The starting design was an antibody Fv against a KTSC domain-containing protein. Its heavy-chain loops covered a patch of the target's strands and loops and the start of a helix, while its light-chain loops lay mostly against the helices.

Target sequence: MERTAVRSSHVRSVGYAGGILEVEFHNGSVYQYRGVPVHVYTRLVSAPSKGTYLDRAVKGIYAYSRVR

Starting design: VH: EVQLQQSGAELVKAGASVKLSCPASGLTFTNSDSHWVKQRPEQGLEWIGRINPNFGQKKFDPKFQGKATITADTSSNTAYLQLSSLTSEDTAVYYCARDSSVGMGYWGQGTTLTVSS VL: DIQMTQSSSSFSVSLGDRVTITCKATEDLALFDAWYQQKPGSAPRLLISGTNKLATGVPSRFSGSGSGKDYTLSITSLQTEDVATYYCQQDHLGLATFGGGTKLEIK

Here is the predicted structure of the unmutated complex.
Amino acid sequence: MERTAVRSSHVRSVGYAGGILEVEFHNGSVYQYRGVPVHVYTRLVSAPSKGTYLDRAVKGIYAYSRVR
Amino acid sequence: EVQLQQSGAELVKAGASVKLSCPASGLTFTNSDSHWVKQRPEQGLEWIGRINPNFGQKKFDPKFQGKATITADTSSNTAYLQLSSLTSEDTAVYYCARDSSVGMGYWGQGTTLTVSS
Amino acid sequence: DIQMTQSSSSFSVSLGDRVTITCKATEDLALFDAWYQQKPGSAPRLLISGTNKLATGVPSRFSGSGSGKDYTLSITSLQTEDVATYYCQQDHLGLATFGGGTKLEIK
């Protein structure tokens, strides 16, 4: 999945395709979250704190897999 | 052009159940959650819940757990709201909405539900 | 869960006025989700996405601002078609929450 780099202390890059949100963290891990609405991706990219938004709107809500 | 063509008005007895439908056209099913929103006469909007039609994930406002069931049929691009054990408190207009990339960007015209004794 | 409070349920306004509608969340928001406009007899319409991004076709006299718990919608030079009810909304932990609404009425 193609990802876009972002400014964040925890998140290196994010990508979105086909209802799947992919997040690369600075520690090198990559997670895919499934069934994520496209507007959640839009909000994440524009959020002042991407780590905070991810914790509040993505983690623990959508099923996920670690893919790296 | 996206259109949400909600089912027509319903008059239903208290204690019964009802199932409202919201077929959509002009919208691909991917990345677009279906939402249901309640509006009682002269009151504000109450979000009921959402479903991701491709992945089947659902979320409900706690006030509607046990009252509302949301389903989707991907083959017909239709979302459904089922309400159980109807009371006069369920008399309202029910809107369906679909996500765009910027929020709930597509709305149906609403279905009026009247619950009679 | 997060509650959204709109402090005024209605405003009496005049054409040409500057109107400011406020919305307060019970907790700090990572990002405010949206403002919706609803005219009598019609479905709601997405007006502002996020804190300040106008939806397609929304006139520039509308603007949004805010941070933390406090958010505002402003209308400059109010026009007849702006007579409506305005709802703030946030999406937190997968739950969407609307404010109680603020109705604009012409004097």
């Amino acid at each position: 999945m193609e990802r876009t780099a972002v400014r964040s202390s925890h998140v290196r890059s994010v990508g979105y395709a086909g209802g799947i949100l992919e997040v690369e963290f600075h520690n090198g891990s990559v997670y895919q979250y499934r069934g994520v609405p496209v507007h959640v991706y839009t909000r994440l990219v524009s959020a002042p704190s991407k780590g905070t938004y991810l914790d509040r709107a993505v983690k623990g809500i959508y099923a996920y897999s670690r893919v790296r | 052009e996206v259109q949400l063509q909600q089912s027509g008005a319903e008059l239903v007895k208290a204690g019964a159940s009802v199932k409202l439908s919201c077929p959509a056209s002009g919208l691909t099913f991917t990345n677009s959650d279906s939402h249901w929103v309640k509006q009682r006469p002269e009151q504000g909007l109450e979000w009921i819940g959402r479903i991701n039609p491709n992945f089947g994930q659902k979320k409900f406002d706690p006030k509607f757990q046990g009252k509302a069931t949301i389903t989707a049929d991907t083959s017909s691009n239709t979302a459904y709201l089922q309400l159980s054990s109807l009371t006069s408190e369920d008399t309202a207009v029910y809107y369906c909405a679909r996500d765009s990339s910027v929020g709930m960007g597509y709305w149906g015209q609403g279905t009026t539900l009247t619950v009679s004794s | 869960d997060i509650q959204m409070t709109q402090s005024s349920s209605s405003f009496s306004v005049s054409l040409g006025d500057r109107v400011t509608i406020t919305c307060k969340a019970t907790e700090d928001l990572a990002l405010f989700d949206a403002w919706y406009q609803q005219k009598p007899g019609s479905a709601p319409r997405l007006l502002i996405s996020g804190t300040n991004k106008l939806a397609t076709g929304v006139p520039s006299r509308f603007s949004g601002s805010g941070s933390g718990k406090d958010y505002t919608l402003s209308i400059t030079s109010l026009q007849t078609e702006d007579v409506a009810t305005y709802y703030c909304q946030q999406d937190h932990l997968g739950l969407a929450t609307f404010g109680g609404g603020t109705k604009l009425e012409i004097k």

All structures here were predicted, and the changes in binding came from a computer's assessment of those interfaces, with nothing measured. Numbering is sequential along each chain and follows no antibody scheme.

Heavy-chain F55 rested on target G19, I20, R34 and G35, and heavy-chain D33 on target P37. Heavy-chain D99 and light-chain D91 both hydrogen bonded to target H39. Light-chain L31, D33 and S49 surrounded target R43, with D33 forming a salt bridge, and light-chain A30 lay against target T52 and Y53.

The first variant was heavy-chain S101->P, in CDR-H3. The serine sat against target V38 and hydrogen bonded through its backbone to target T42. Predicted binding was stronger, and this became the parent sequence. Proline kept both interactions. Elsewhere, heavy-chain R50 picked up contacts with target P37 and Y62, while heavy-chain N52 lost its bond to the target G35 backbone. Proline's ring restricts the backbone and offers a nonpolar surface, so it may have steadied the loop while suiting the valine opposite.

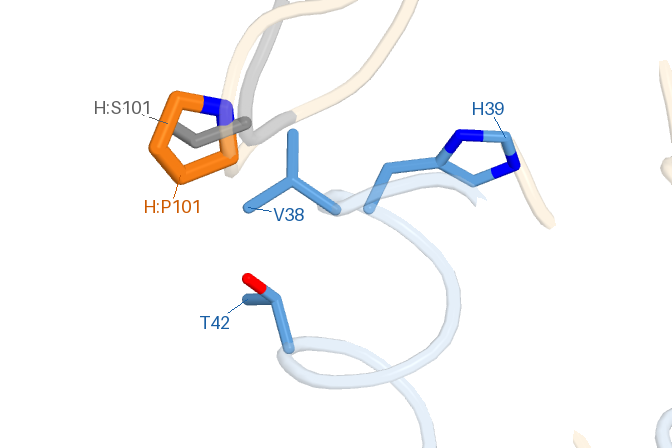
Heavy-chain S101->P is shown with target V38, H39 and T42, with the old side chain in gray, the new one in orange and target residues in blue. Only one of the repeated predictions is pictured each time, with dashes for its possible hydrogen bonds; the text goes by what most predictions agree on, which may be fewer bonds.

Light-chain L93->K changed a CDR-L3 leucine that, in this parent, only grazed target R56 and I61. The substitution was computed to be favorable and was kept. The lysine made a backbone-to-backbone hydrogen bond with target R56, as the leucine had in the starting design, and light-chain H92 settled against target Y53. Such a bond needs no particular side chain, so any benefit was probably indirect, perhaps through loop placement or because lysine tolerates solvent better.

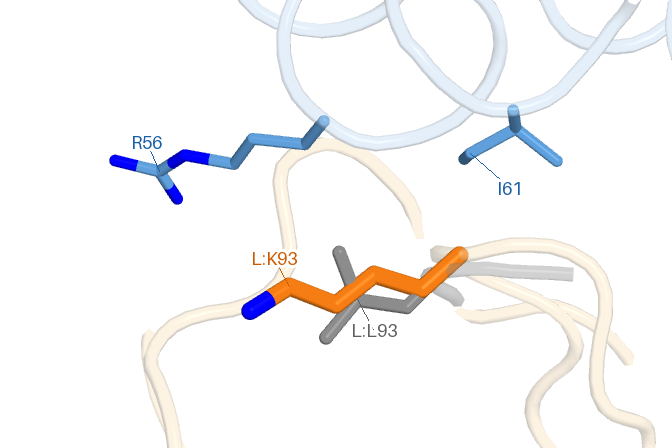
Light-chain L93->K is shown with target R56 and I61.

Heavy-chain S100->G was paired with light-chain L29->V. The CDR-H3 serine lightly touched target V38 and H39, and the CDR-L1 leucine brushed target R56. The variant was predicted to bind much more weakly and was dropped. It could not be placed reliably on the target, leaving no contacts to interpret. Glycine may have loosened one loop, or valine may have reshaped the other, but their effects could not be separated.

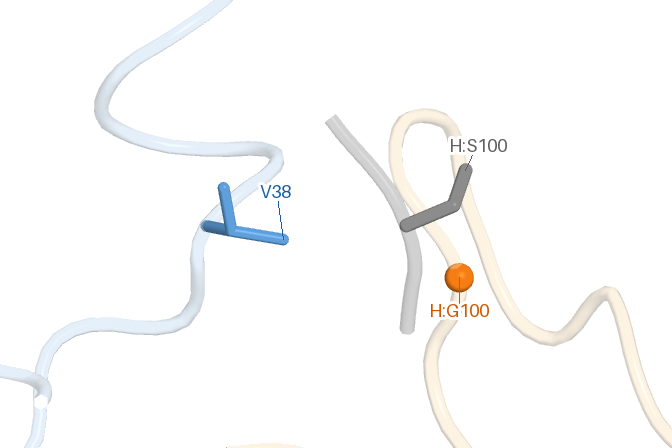
Heavy-chain S100->G is shown with target V38.

Light-chain F32->Q/G50->T altered positions in CDR-L1 and CDR-L2 that had only marginal contact with target R43. The pair was predicted to be strongly deleterious and was set aside. Both new residues hydrogen bonded to target R43, the glutamine also leaned on it and on target Y53, and light-chain D91 gained a salt bridge to the arginine. Across the interface, however, heavy-chain D33 and R50 came off target P37, and R50 lost its bond to target Y62. The extra bonds around the arginine seem to have come with a shift that cost the heavy chain its hold.

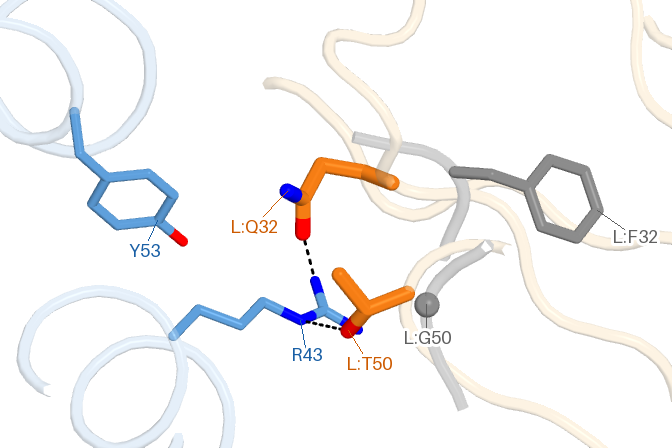
Light-chain F32->Q/G50->T is shown with target R43 and Y53, with the old binder superimposed on the new pose.

In light-chain L29->F/G50->K, the leucine beside target R56 and the glycine beside target R43, both barely in contact, gave way to larger residues. Predicted binding was far weaker, so the parent stood. No trustworthy binding arrangement emerged. Lysine would put a positive charge near the arginine, and phenylalanine might crowd CDR-L1, though neither was tested alone.

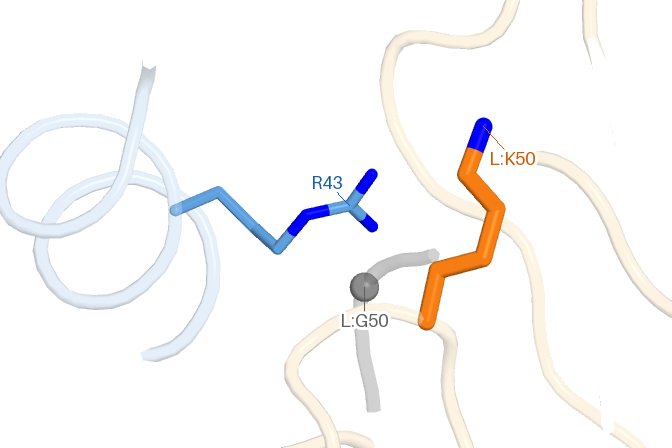
Light-chain G50->K is shown with target R43.

Heavy-chain S100->T came next, at the serine that skimmed target V38 and H39. This variant was predicted to bind more tightly and became the parent sequence. Threonine touched the same residues just as lightly, and light-chain H92 lost its contact with target Y53, so the contacts did not explain the gain. A beta-branched residue may have helped hold CDR-H3 in shape, which would also fit the poor result of the earlier pair containing glycine here.

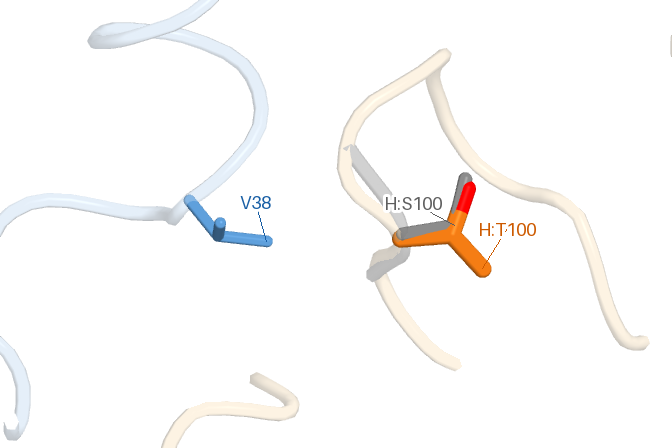
Heavy-chain S100->T is shown with target V38.

Light-chain F32->D replaced a phenylalanine that by now had no consistent contact with the target. It was computed to be unfavorable and was not kept. The aspartate formed a salt bridge with target R43 and both bonded to and lay against target Y53. Light-chain D28 and D91 also gained salt bridges, to target R56 and R43 respectively. Meanwhile, the heavy chain lost hydrogen bonds from R50 to target Y62, from K59 to the target I61 backbone, and from the V102 backbone to target R43. As in the variant with glutamine here, light-chain gains came with heavy-chain losses, suggesting that the phenylalanine helped maintain a pose that suited both chains.

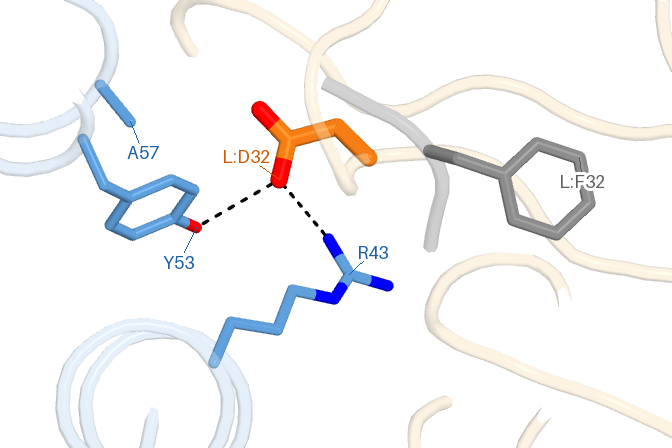
Light-chain F32->D is shown with target R43, Y53 and A57.

Heavy-chain Q57->I/V102->L combined a CDR-H2 glutamine at the fringe of target R34, G35 and A63 with a CDR-H3 valine whose backbone bonded to target R43. Together they were predicted to be beneficial, and both entered the parent sequence. Isoleucine only brushed target R34 and G35, and leucine kept the backbone bond. The added nonpolar surface may have improved local packing, but the contacts gave no clear reason, and neither substitution could be credited individually.

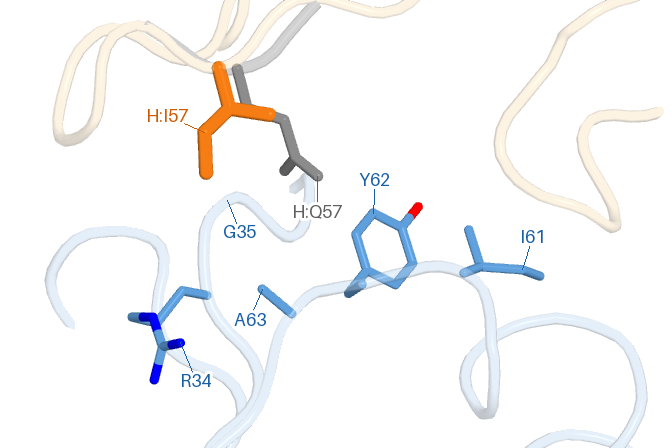
Heavy-chain Q57->I is shown with target R34, G35, I61, Y62 and A63.

Heavy-chain S34->A removed a hydroxyl from a CDR-H1 residue that made no regular contact with the target. Predicted binding was essentially unchanged, and the serine was retained. Alanine also stayed clear of the target, although heavy-chain D99 gained some packing against target V38. Either small residue apparently fitted.

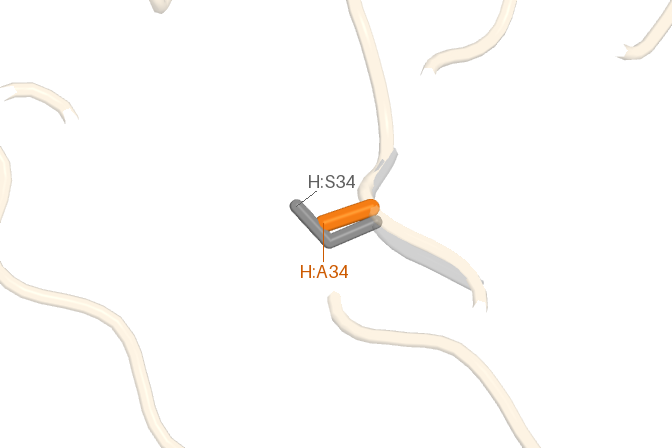
Heavy-chain S34->A is shown, with no target residue near enough to draw.

Heavy-chain D99->H changed the CDR-H3 aspartate that hydrogen bonded to the backbone of target V38 and H39, and also bonded to and rested against the H39 side chain. The variant was predicted to bind far more weakly and was discarded. Histidine still bonded to target H39 and packed against it and P37, and heavy-chain N54 gained a bond to the target G18 backbone. The bonds to the V38 and H39 backbone were gone, however. Those residues begin a helix, where exposed backbone NH groups welcome a carboxylate, and histidine probably could not provide that cap.

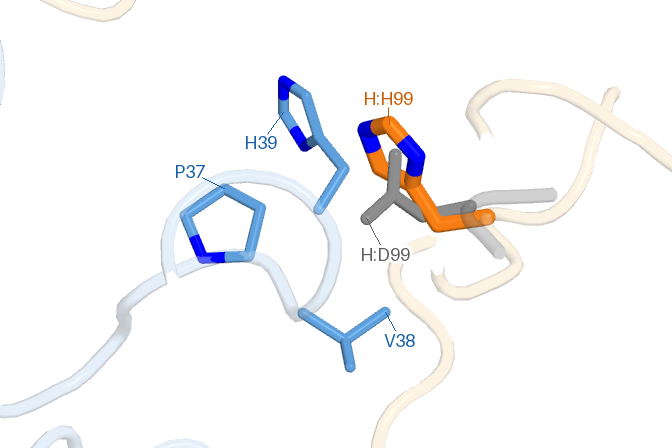
Heavy-chain D99->H is shown with target P37, V38 and H39.

Light-chain L29->I/A30->M involved the leucine that grazed target R56 and the alanine tucked against target T52 and Y53. This was computed to be highly unfavorable, and the parent was kept. Isoleucine made no lasting contact, methionine lay against target R56 instead of the alanine's partners, and light-chain F32 moved onto target R43 and Y53. Heavy-chain N54 gained a bond to target G18, but heavy-chain D33, R50 and F55 lost contacts with target P37, Y62 and G19 respectively. Methionine may have been too long for the alanine's space. Then again, every variant that changed light-chain L29 fared much worse in the predictions, always alongside another substitution, so the cause remained open.

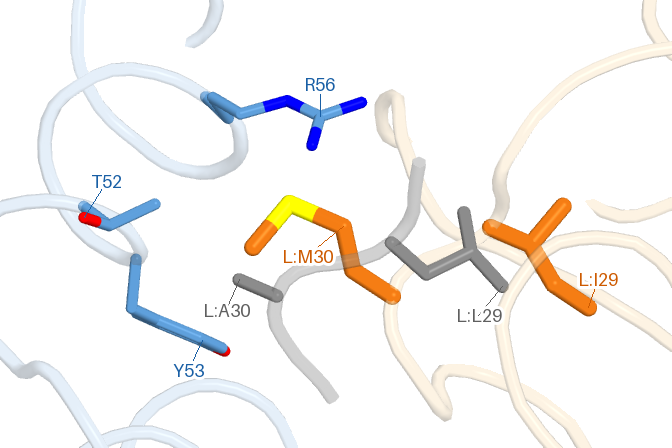
Light-chain L29->I/A30->M is shown with target T52, Y53 and R56.

Light-chain L31->F enlarged a CDR-L1 residue nestled against target R43, S46 and Y53. It was predicted to be neutral and was not adopted. Phenylalanine kept those contacts and reached target A47, while light-chain A30 added contact with target R56. There seemed to be room for a ring, but leucine probably already covered the useful surface.

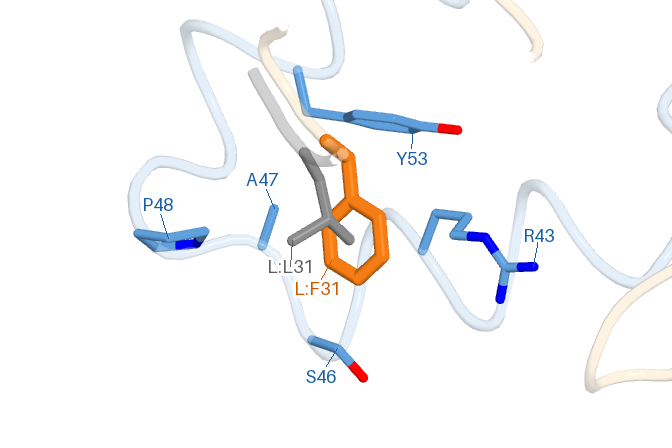
Light-chain L31->F is shown with target R43, S46, A47, P48 and Y53.

Heavy-chain R50->V shortened the CDR-H2 arginine that lay against target P37 and hydrogen bonded to target Y62. Predicted binding was much weaker, so the arginine stayed. Valine had no stable contact with the target, presumably lacking both the reach and the hydrogen bond donors. With no other contact changes, this supported the idea that losing the arginine's interactions had hurt earlier variants.

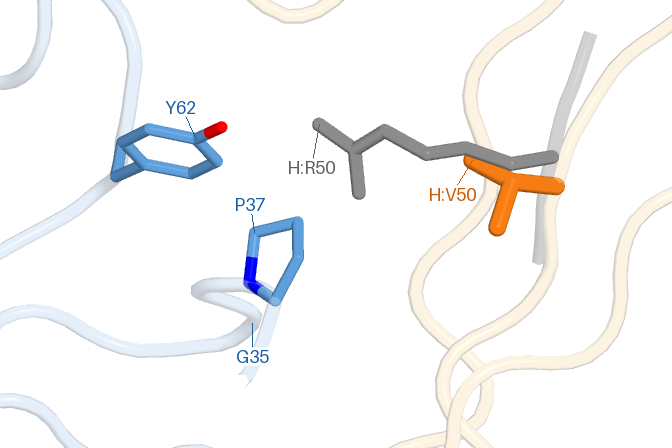
Heavy-chain R50->V is shown with target G35, P37 and Y62.

Heavy-chain P101->G revisited the proline that sat on target V38 and bonded through its backbone to target T42. The variant was predicted to bind more weakly and was rejected. Glycine kept the backbone bond but lost the packing. Heavy-chain D33 gained a bond to the target V38 backbone, while heavy-chain R50, F55 and K59 lost contacts with target Y62, R34 and I61 respectively. Proline had now outperformed both serine and glycine, consistent with a need for rigidity and nonpolar contact here.

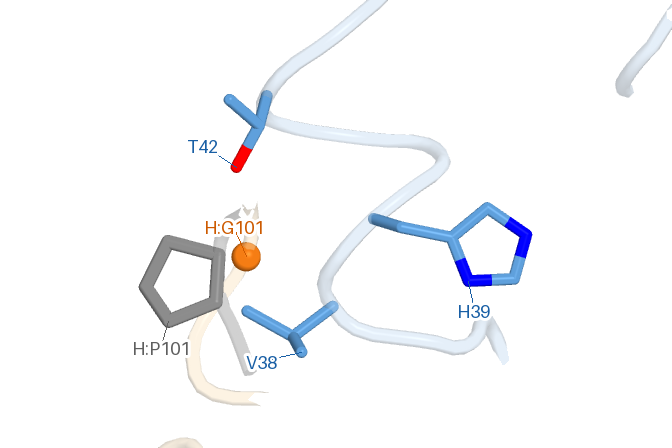
Heavy-chain P101->G is shown with target V38, H39 and T42.

Heavy-chain D33->S trimmed the CDR-H1 aspartate that rested on target P37. The substitution was predicted to be severely deleterious and was not carried forward. Serine scarcely reached the proline, and heavy-chain N31 lost its bond to the target G18 backbone. The aspartate may have both filled space and positioned neighboring residues, though these modest contact changes did not fully explain so large an effect.

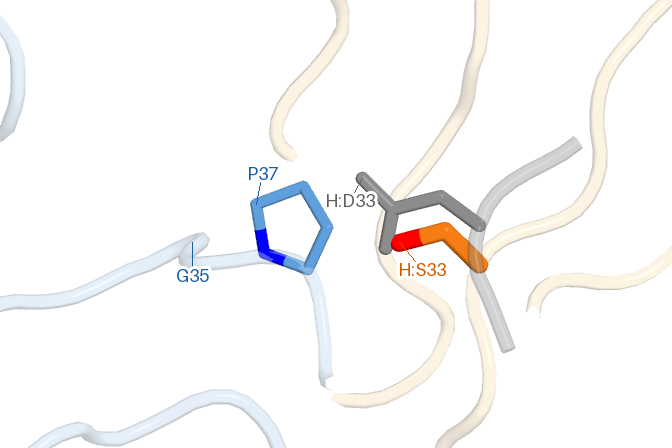
Heavy-chain D33->S is shown with target G35 and P37.

Light-chain D91->E lengthened the CDR-L3 aspartate that bonded to and packed against target H39. Predicted binding stayed about the same, and the parent was unchanged. Glutamate kept the hydrogen bond without the packing, suggesting that a carboxylate within reach mattered more than its exact length.

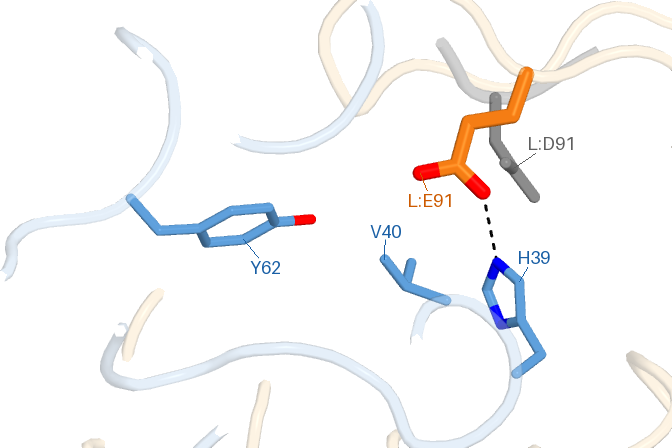
Light-chain D91->E is shown with target H39, V40 and Y62.

The best design overall carried heavy-chain Q57->I/S100->T/P101 in place of the original Q57, S100 and S101, together with heavy-chain V102->L and light-chain L93->K. It was predicted to bind far more tightly than the starting design, with a confidently modelled interface.

Final design: VH: EVQLQQSGAELVKAGASVKLSCPASGLTFTNSDSHWVKQRPEQGLEWIGRINPNFGIKKFDPKFQGKATITADTSSNTAYLQLSSLTSEDTAVYYCARDTPLGMGYWGQGTTLTVSS VL: DIQMTQSSSSFSVSLGDRVTITCKATEDLALFDAWYQQKPGSAPRLLISGTNKLATGVPSRFSGSGSGKDYTLSITSLQTEDVATYYCQQDHKGLATFGGGTKLEIK

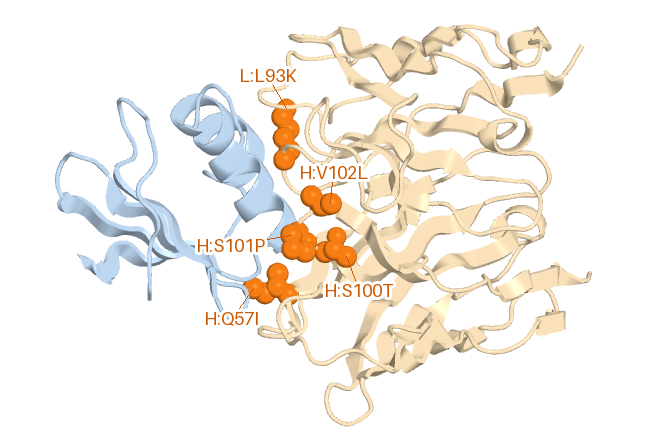
The whole final complex is shown with the target in pale blue, the binder in pale orange and the side chains that differ from the start as orange spheres.

For this target, the predictions favored a firm heavy-chain hold around target P37, V38 and H39. That meant aspartate at heavy-chain 99 for the start of the helix, aspartate at heavy-chain 33 against the proline, and a long hydrogen bond donor, arginine, at heavy-chain 50 to reach target Y62. In CDR-H3 they favored conformationally restricted residues, threonine at 100 and proline at 101. Heavy-chain I57 and L102 were favored as a pair, and lysine was preferred to leucine at light-chain 93.

Target H39 accepted either acidic residue at light-chain 91, and the surface around target R43 and Y53 took leucine or phenylalanine at light-chain 31. The aromatic heavy-chain F55 over target G19, I20 and R34, and the light-chain D33 salt bridge to target R43, persisted in the best design but were never varied.

The predictions argued against shortening heavy-chain D33 or R50, replacing heavy-chain D99 with histidine, or putting glycine at heavy-chain 101. They also disfavored polar replacements for light-chain F32 and, on evidence from pairs only, changes at light-chain L29, A30 and G50. Extra bonds to target R43 brought no predicted benefit when the heavy chain lost its contacts around target P37 and Y62.